Design review of a nanobody against a bacterial YjzC family protein

This site on a bacterial YjzC family protein asks a binder to recognize a surface rich in proline. Proline has no backbone NH to donate a hydrogen bond, so much of what is on offer is small nonpolar rings and backbone carbonyls, with a few charged side chains among them. The binder is a 120-residue nanobody. Every structure and binding outcome here comes from computation, and nothing has been measured.

Target sequence: MPVFQKEKTMASKPVFRPGQEAPRSGQWEQIGPRGGRTGNERTVTRGEPLPPTPRPGMGYILVDPTKHGGRSK

Starting nanobody sequence: QVQLQESGGGLVQPGGSLRLSCAASGLTISDYWASWYRQAPGKERELVATTLDKYNITQYADSVKGRFTISRDNAKNTVSLQMNSLKPEDTAVYYCNLLLATYDYYENYWGQGTQVTVSS

Folding the sequences together gives this model.
């Protein structure tokens, strides 16, 4: 019985670590060790582990689980 | 206690081959992402190759595709990196890495590194 609530927290999106299983399918952006956006995205399926990052200390954020644009890619 | 012991580094001529090995104790490697990273002087440590048996995943950096092969031997609890057609650009300290993350738990182990030098 969860109720969707549109609460804007003051924190940024949750950061996931490499190796964690993706809780949702979608585009996952690799972010730097200090939270900097890289724009590099990987498609990861729900339940698959997020792969090791190109550099140690990077993480992942989910950028658009529903965004498919209505065109290719 | 967990220990990772890298071996197999050394000096090699361009075009040569080396096989790196990482022996793990204190854990069972089959549960982990097993990776090799490298760090050249003045550069950040970078991912070279990674593999995860459970999902049959293997990935390589573009700079090493076709030349390097990561493998595991679960009976010996080791992960290896076969490096063929070596180039001076491959000169670096190579590190073994084992990564396991769950919702409640995070393990990220590094070896001490082994030097690979490709002289040109």

Residues are numbered sequentially along each chain, without an antibody numbering scheme. The site spans two target segments, R17 to Q20 and G47 to P56. In the starting model, the nanobody's CDR3 meets the first, while CDR1, CDR2 and the framework share the second. All mutations are in the nanobody. Each design is built on and compared with the reference, the best design so far, which at first is the starting sequence.

A101W replaces a CDR3 alanine that rests against target G19 and Q20. The mutation is predicted to be deleterious. The model gives no reliable placement for the complex, so the tryptophan's contacts are unknown. A glycine lets neighbors approach its backbone closely, and an indole may not fit where a methyl group does.

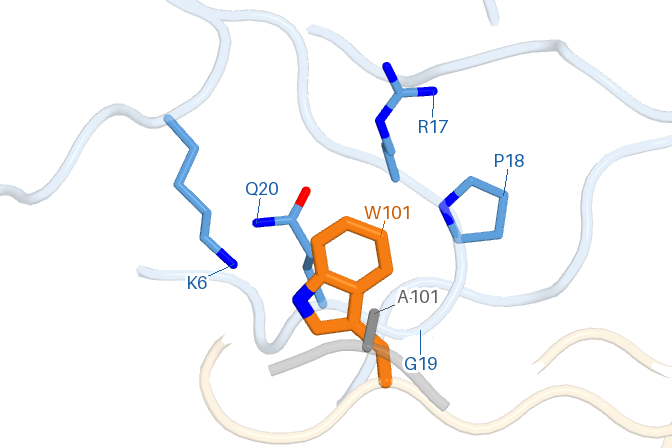
A101W near target K6 and R17 to Q20, with the old side chain in gray, the new one in orange and target residues in blue. The close-ups each come from a single predicted structure, whose polar contacts are dashed; the text counts only contacts that most of the models share.

T102G removes the side chain of the next CDR3 residue, a threonine with no consistent target contact. Predicted binding is improved, and this design becomes the reference. The glycine makes no regular contact either, so contacts do not explain the gain. Its greater backbone freedom may help the loop settle against the target.

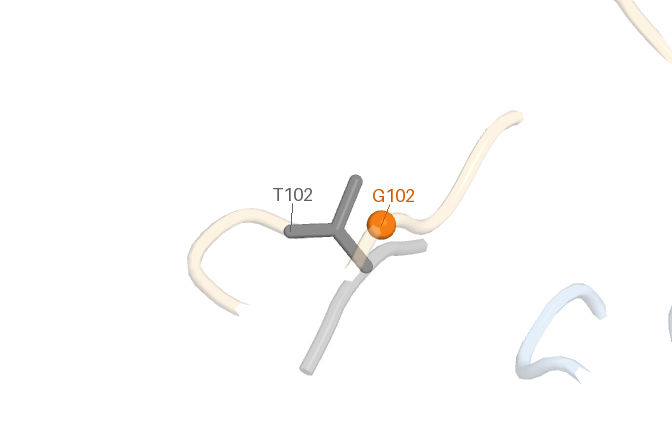
T102G, with no target residue near enough to be drawn.

S35F puts an aromatic ring in place of a CDR1 serine that only grazes target P52. Predicted binding is greatly reduced, and the binding geometry becomes uncertain. The serine's light contact probably does not mean there is room beside it for a phenyl ring.

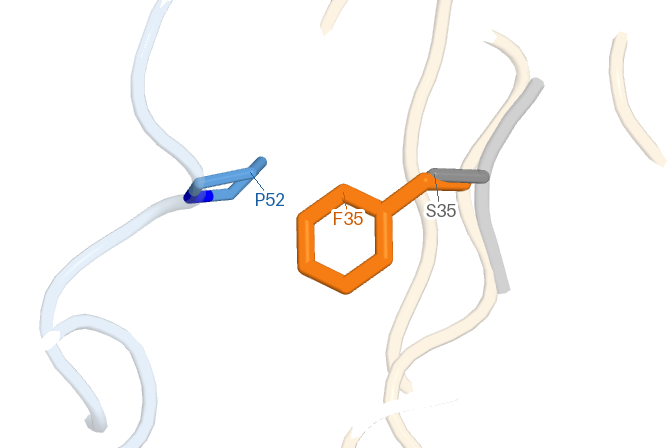
S35F beside target P52.

A101Q exchanges the alanine lying against target G19 and Q20 for a flexible, polar side chain. This is predicted to be strongly deleterious, and no dependable complex emerges. Both replacements at this position are larger than alanine, which suggests limited space. Size alone does not explain why glutamine costs more than tryptophan, though the two are judged against different references.

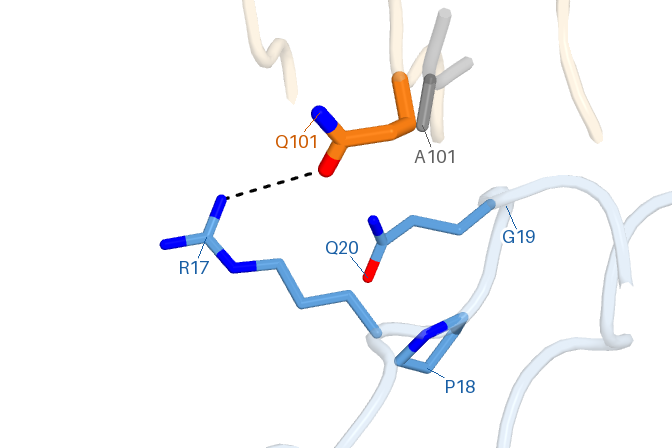
A101Q with target R17, P18, G19 and Q20.

L99P alters a CDR3 leucine that, in the reference, touches target P18, G19 and P52. The mutation is predicted to be roughly neutral and is not carried forward. Of those partners, the proline keeps only P18. Elsewhere, nanobody W33 gains a hydrogen bond to the backbone of target P49, while nanobody Y55 loses its bond to target G47 and nanobody A101 loses contact with target G19. The interface seems to adjust around a compact nonpolar residue, with gains and losses about balanced.

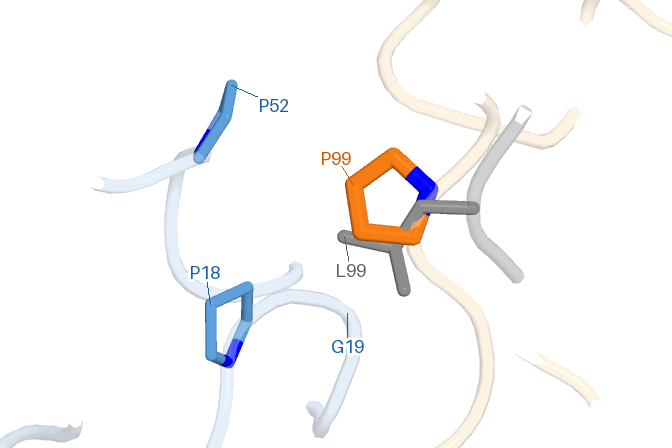
L99P with target P18, G19 and P52.

L52W enlarges the CDR2 leucine that sits against target P49. Predicted binding is sharply reduced, and the model cannot place the nanobody with confidence. Aromatic rings often pair well with proline, but nanobody W33 and Y55 already touch this one and may leave too little room for another large ring.

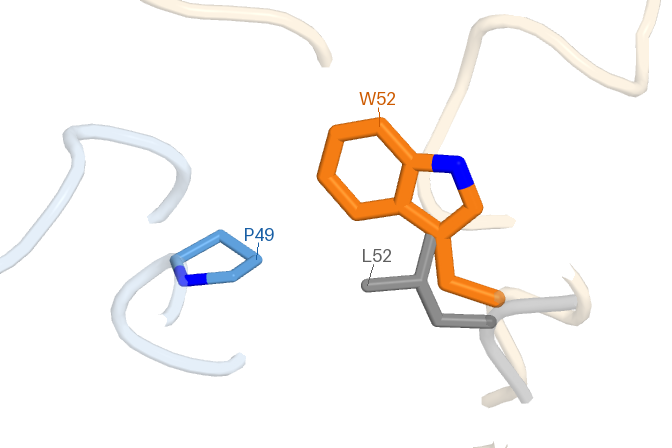
L52W next to target P49.

Y55E replaces a CDR2 tyrosine that hydrogen bonds to the backbone of target G47 and lies against target E48 and P49. The change is predicted to be highly deleterious, leaving no well-defined binding mode. Glutamate lacks both the ring and the hydroxyl, and its negative charge may also be repelled by target E48.

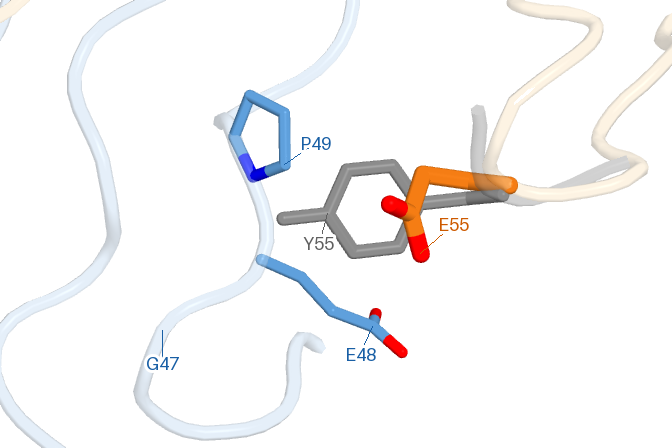
Y55E laid onto the reference's pose, with target G47, E48 and P49.

L99N swaps the leucine touching target P18, G19 and P52 for an amide of similar size. Here predicted binding is much reduced, and the new contacts cannot be assigned reliably. Since proline is tolerated at this position, polarity is the likely problem. An amide would give up water to sit against proline rings that cannot replace its hydrogen bonds.

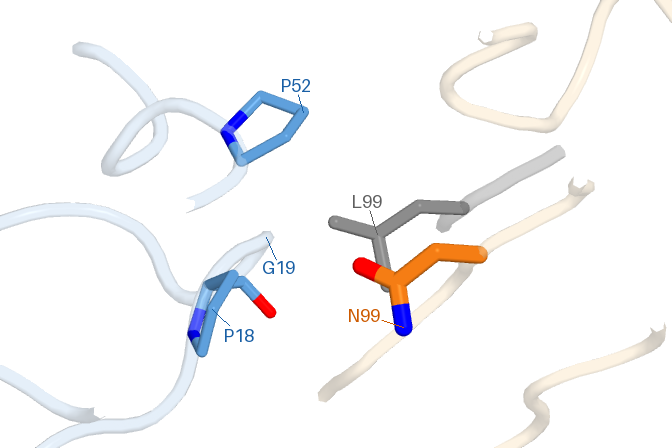
L99N among target P18, G19 and P52.

L52I changes the leucine on target P49 to its isomer. The mutation is predicted to be strongly deleterious, with no trustworthy arrangement of the two proteins. Size and hydrophobicity hardly change, which points to shape. Isoleucine branches next to the backbone, and may either miss the proline or disturb the CDR2 loop.

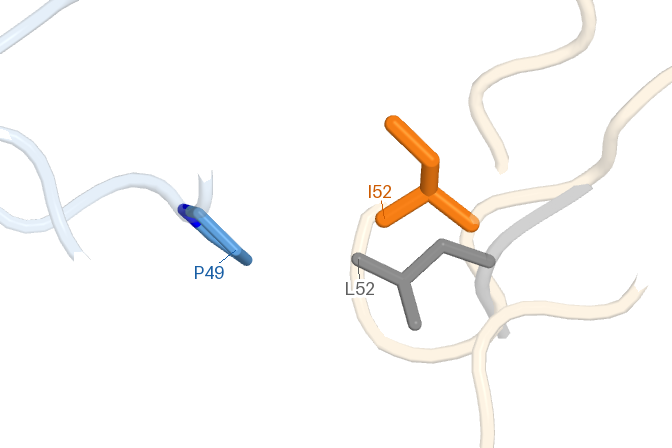
L52I superimposed on the reference's pose, beside target P49.

L52D introduces a short acidic side chain where the same leucine meets target P49. Predicted binding is reduced by a wide margin, and the nanobody's position is uncertain. Aspartate branches at the same carbon as leucine, but burying a charge against a proline ring is probably costly.

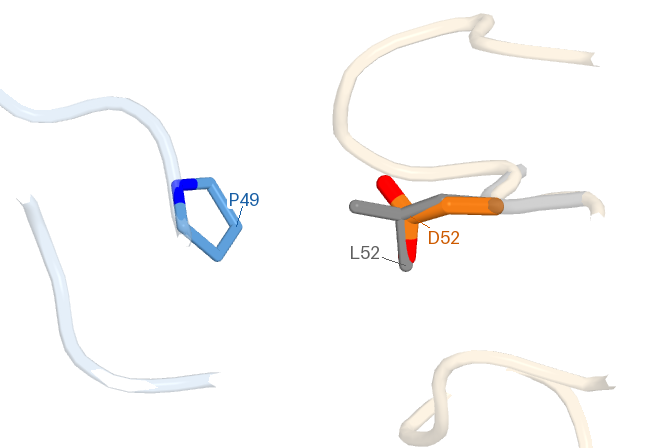
L52D overlaid on the reference's pose, with target P49.

L99F places a larger, aromatic residue at the leucine that contacts target P18, G19 and P52. The effect is predicted to be severely deleterious, and the model settles on no convincing complex. Taken with the proline and asparagine designs, this suggests that the position needs a side chain that is both nonpolar and modest in size.

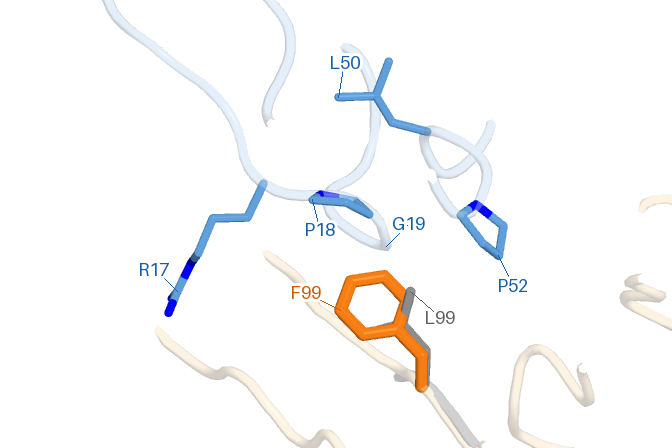
L99F laid onto the reference's pose, with target R17, P18, G19, L50 and P52.

E107K reverses the charge of a CDR3 glutamate that has no persistent contact with the target. The mutation is predicted to be beneficial, so the reference now carries T102G/E107K. The lysine has no regular target partner either, leaving the gain unexplained by contacts. Longer-range electrostatics or a shift in the loop's preferred shape could contribute.

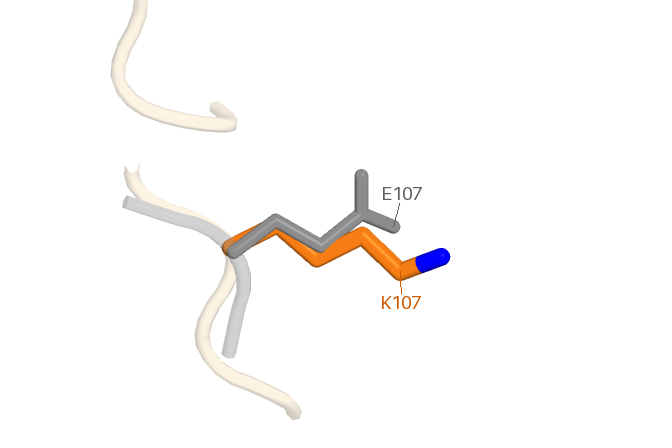
E107K, with no target residue within drawing distance.

L52F substitutes a phenyl ring for the leucine side chain against target P49. Predicted binding is greatly reduced. The phenylalanine still touches P49, which shows that keeping a contact does not guarantee keeping its value. With tryptophan, isoleucine and aspartate also disfavored, the likeliest reading is that this spot depends on leucine's particular nonpolar shape.

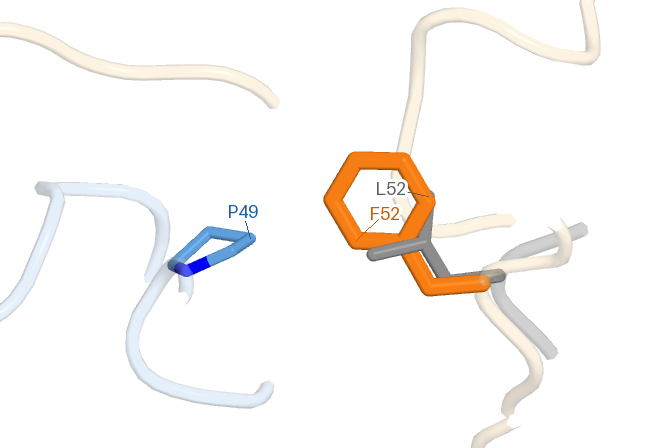
L52F alongside target P49.

S35R brings a long, positively charged side chain to the serine that lightly brushes target P52. This is predicted to be strongly deleterious, and no clear docking geometry remains. Arginine and phenylalanine differ in chemistry but are both far larger than serine, so crowding is the simplest explanation for the two results.

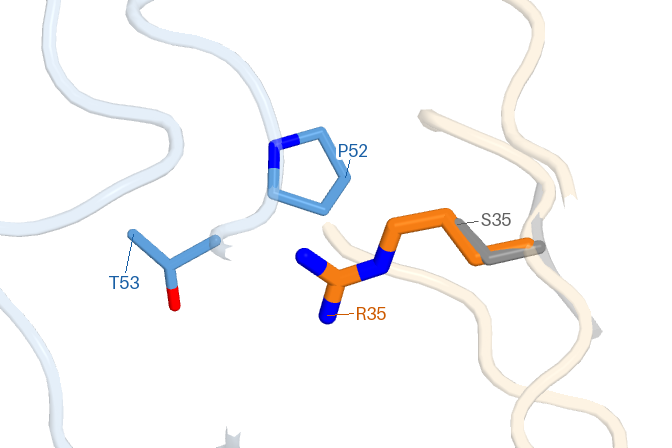
S35R superimposed on the reference's pose, with target P52 and T53.

Y55N puts a short, uncharged amide in place of the tyrosine that bonds to the backbone of target G47 and covers target E48 and P49. Predicted binding is heavily reduced. The asparagine only skims E48 and P49, and the hydrogen bond is gone. Because an uncharged replacement also fares badly, losing the tyrosine's reach and ring probably matters apart from any charge repulsion.

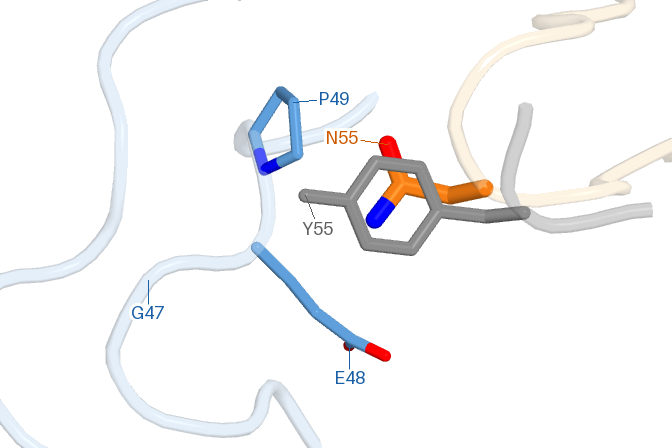
Y55N with target G47, E48 and P49.

W33I replaces the CDR1 tryptophan that lies along target P49, L50, P51 and P52 and, in this reference, hydrogen bonds to the L50 backbone. The mutation is predicted to be highly deleterious. The resulting complex is too uncertain to read contacts from. Isoleucine is hydrophobic, but it presumably cannot span this stretch as an indole does, and its side chain has no hydrogen bond donor.

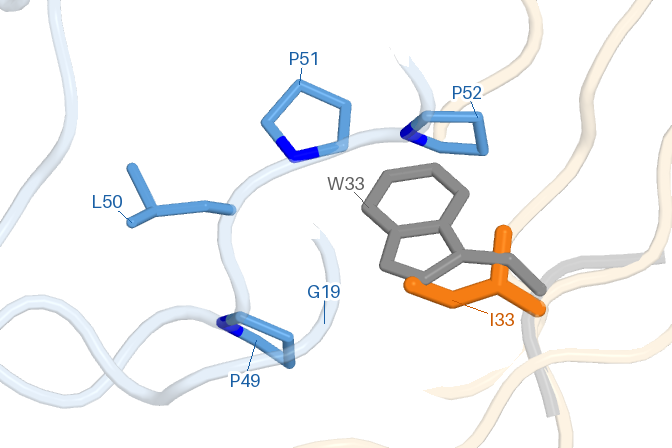
W33I overlaid on the reference's pose, with target G19 and P49 to P52.

Y55E is now made on the T102G/E107K reference, where the tyrosine still bonds to the backbone of target G47 and rests on target E48 and P49. Predicted binding is again greatly reduced, without a credible bound arrangement. The charge reversal in CDR3 apparently does not compensate for what is lost in CDR2.

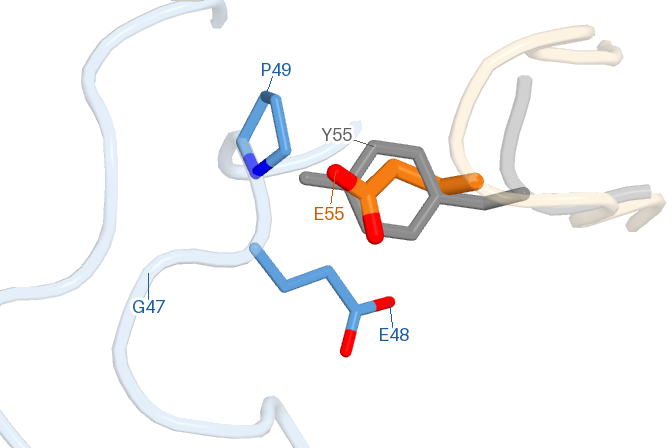
Y55E near target G47, E48 and P49.

T50F exchanges a CDR2 threonine in contact with target P52 for an aromatic residue. Predicted binding is improved, and the mutation joins T102G/E107K in the reference. The phenylalanine reaches target P51 as well as P52, and nanobody Y106 gains a hydrogen bond to the backbone of target P18. An aromatic face interacts favorably with the C–H groups of proline rings, and this position seems to have room for one. The wider coverage is a plausible source of the gain, perhaps helped by the new bond.

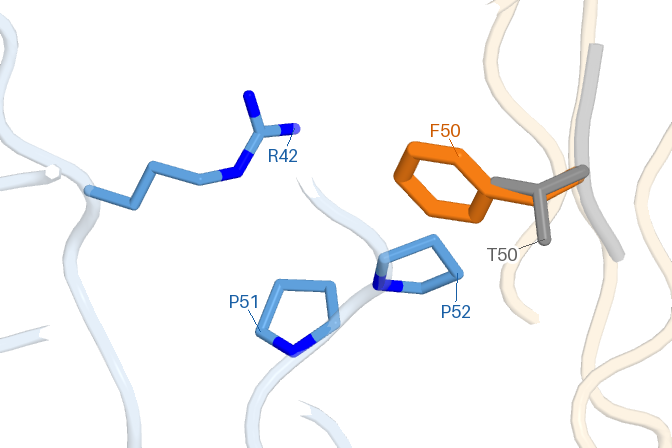
T50F with target R42, P51 and P52.

W33L puts leucine at the tryptophan that spans target P49 to P52 and bonds to the backbone of target L50. The change is predicted to be strongly deleterious. The leucine touches only P52, the hydrogen bond disappears, and nanobody L99 loses its contact with target G19. As with isoleucine, an aliphatic side chain appears unable to stand in for the indole, even with nanobody F50 present.

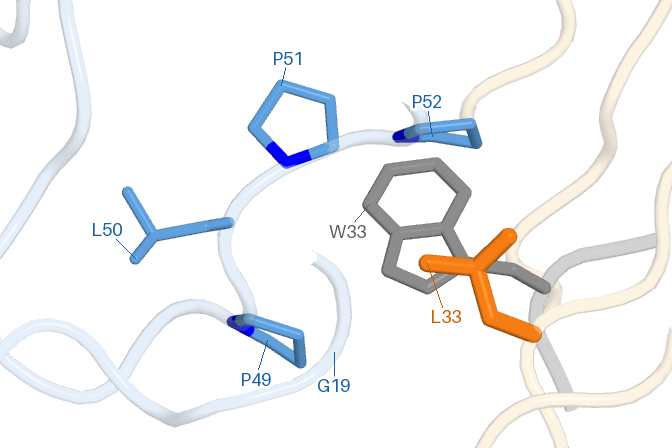
W33L with target G19, P49, L50, P51 and P52.

The best design overall is T102G/E107K/T50F. Its predicted binding is greatly improved over the start, and its interface is modelled with confidence.

Final nanobody sequence: QVQLQESGGGLVQPGGSLRLSCAASGLTISDYWASWYRQAPGKERELVAFTLDKYNITQYADSVKGRFTISRDNAKNTVSLQMNSLKPEDTAVYYCNLLLAGYDYYKNYWGQGTQVTVSS

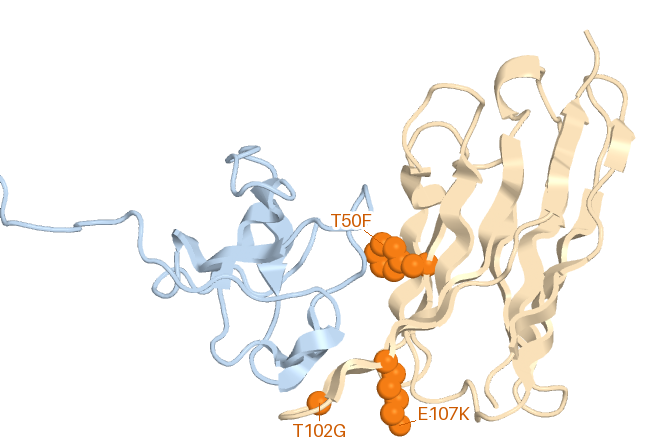
The whole final complex, with the target in pale blue, the nanobody in pale orange and the side chains that differ from the start as orange spheres.

The predictions favor a binder that covers the target's prolines with well-fitted nonpolar side chains and hydrogen bonds to the backbone nearby. Along target G47 to P52, that means nanobody W33 for its broad ring and NH donor, Y55 for its ring and reach, F50 over the adjacent prolines, and leucine specifically at position 52. Against target R17 to Q20, they favor a compact nonpolar residue at nanobody position 99 and a small one at 101, with Y106 adding packing and a backbone hydrogen bond.

The framework holds the target's P52 to P56 stretch in the final model. Nanobody Y37 and L47 hydrogen bond to its backbone, nanobody E44 forms a salt bridge with target R55, and nanobody Y37, R45 and W110 gather around target P56. In CDR2, Q59 bonds to target R42. None of these nanobody residues is varied here, nor is Y106, so their importance is inferred from contacts alone.

Away from direct contact, the predictions favor keeping G102 and K107 in CDR3. They disfavor bulk at nanobody positions 35 and 101, an amide or an aromatic ring at 99, aliphatic substitutes for W33, shorter polar substitutes for Y55, and even a conservative change to L52. Of the positions where an aromatic ring is introduced, only 50 is predicted to benefit, so a nearby target proline is not reason enough to add one.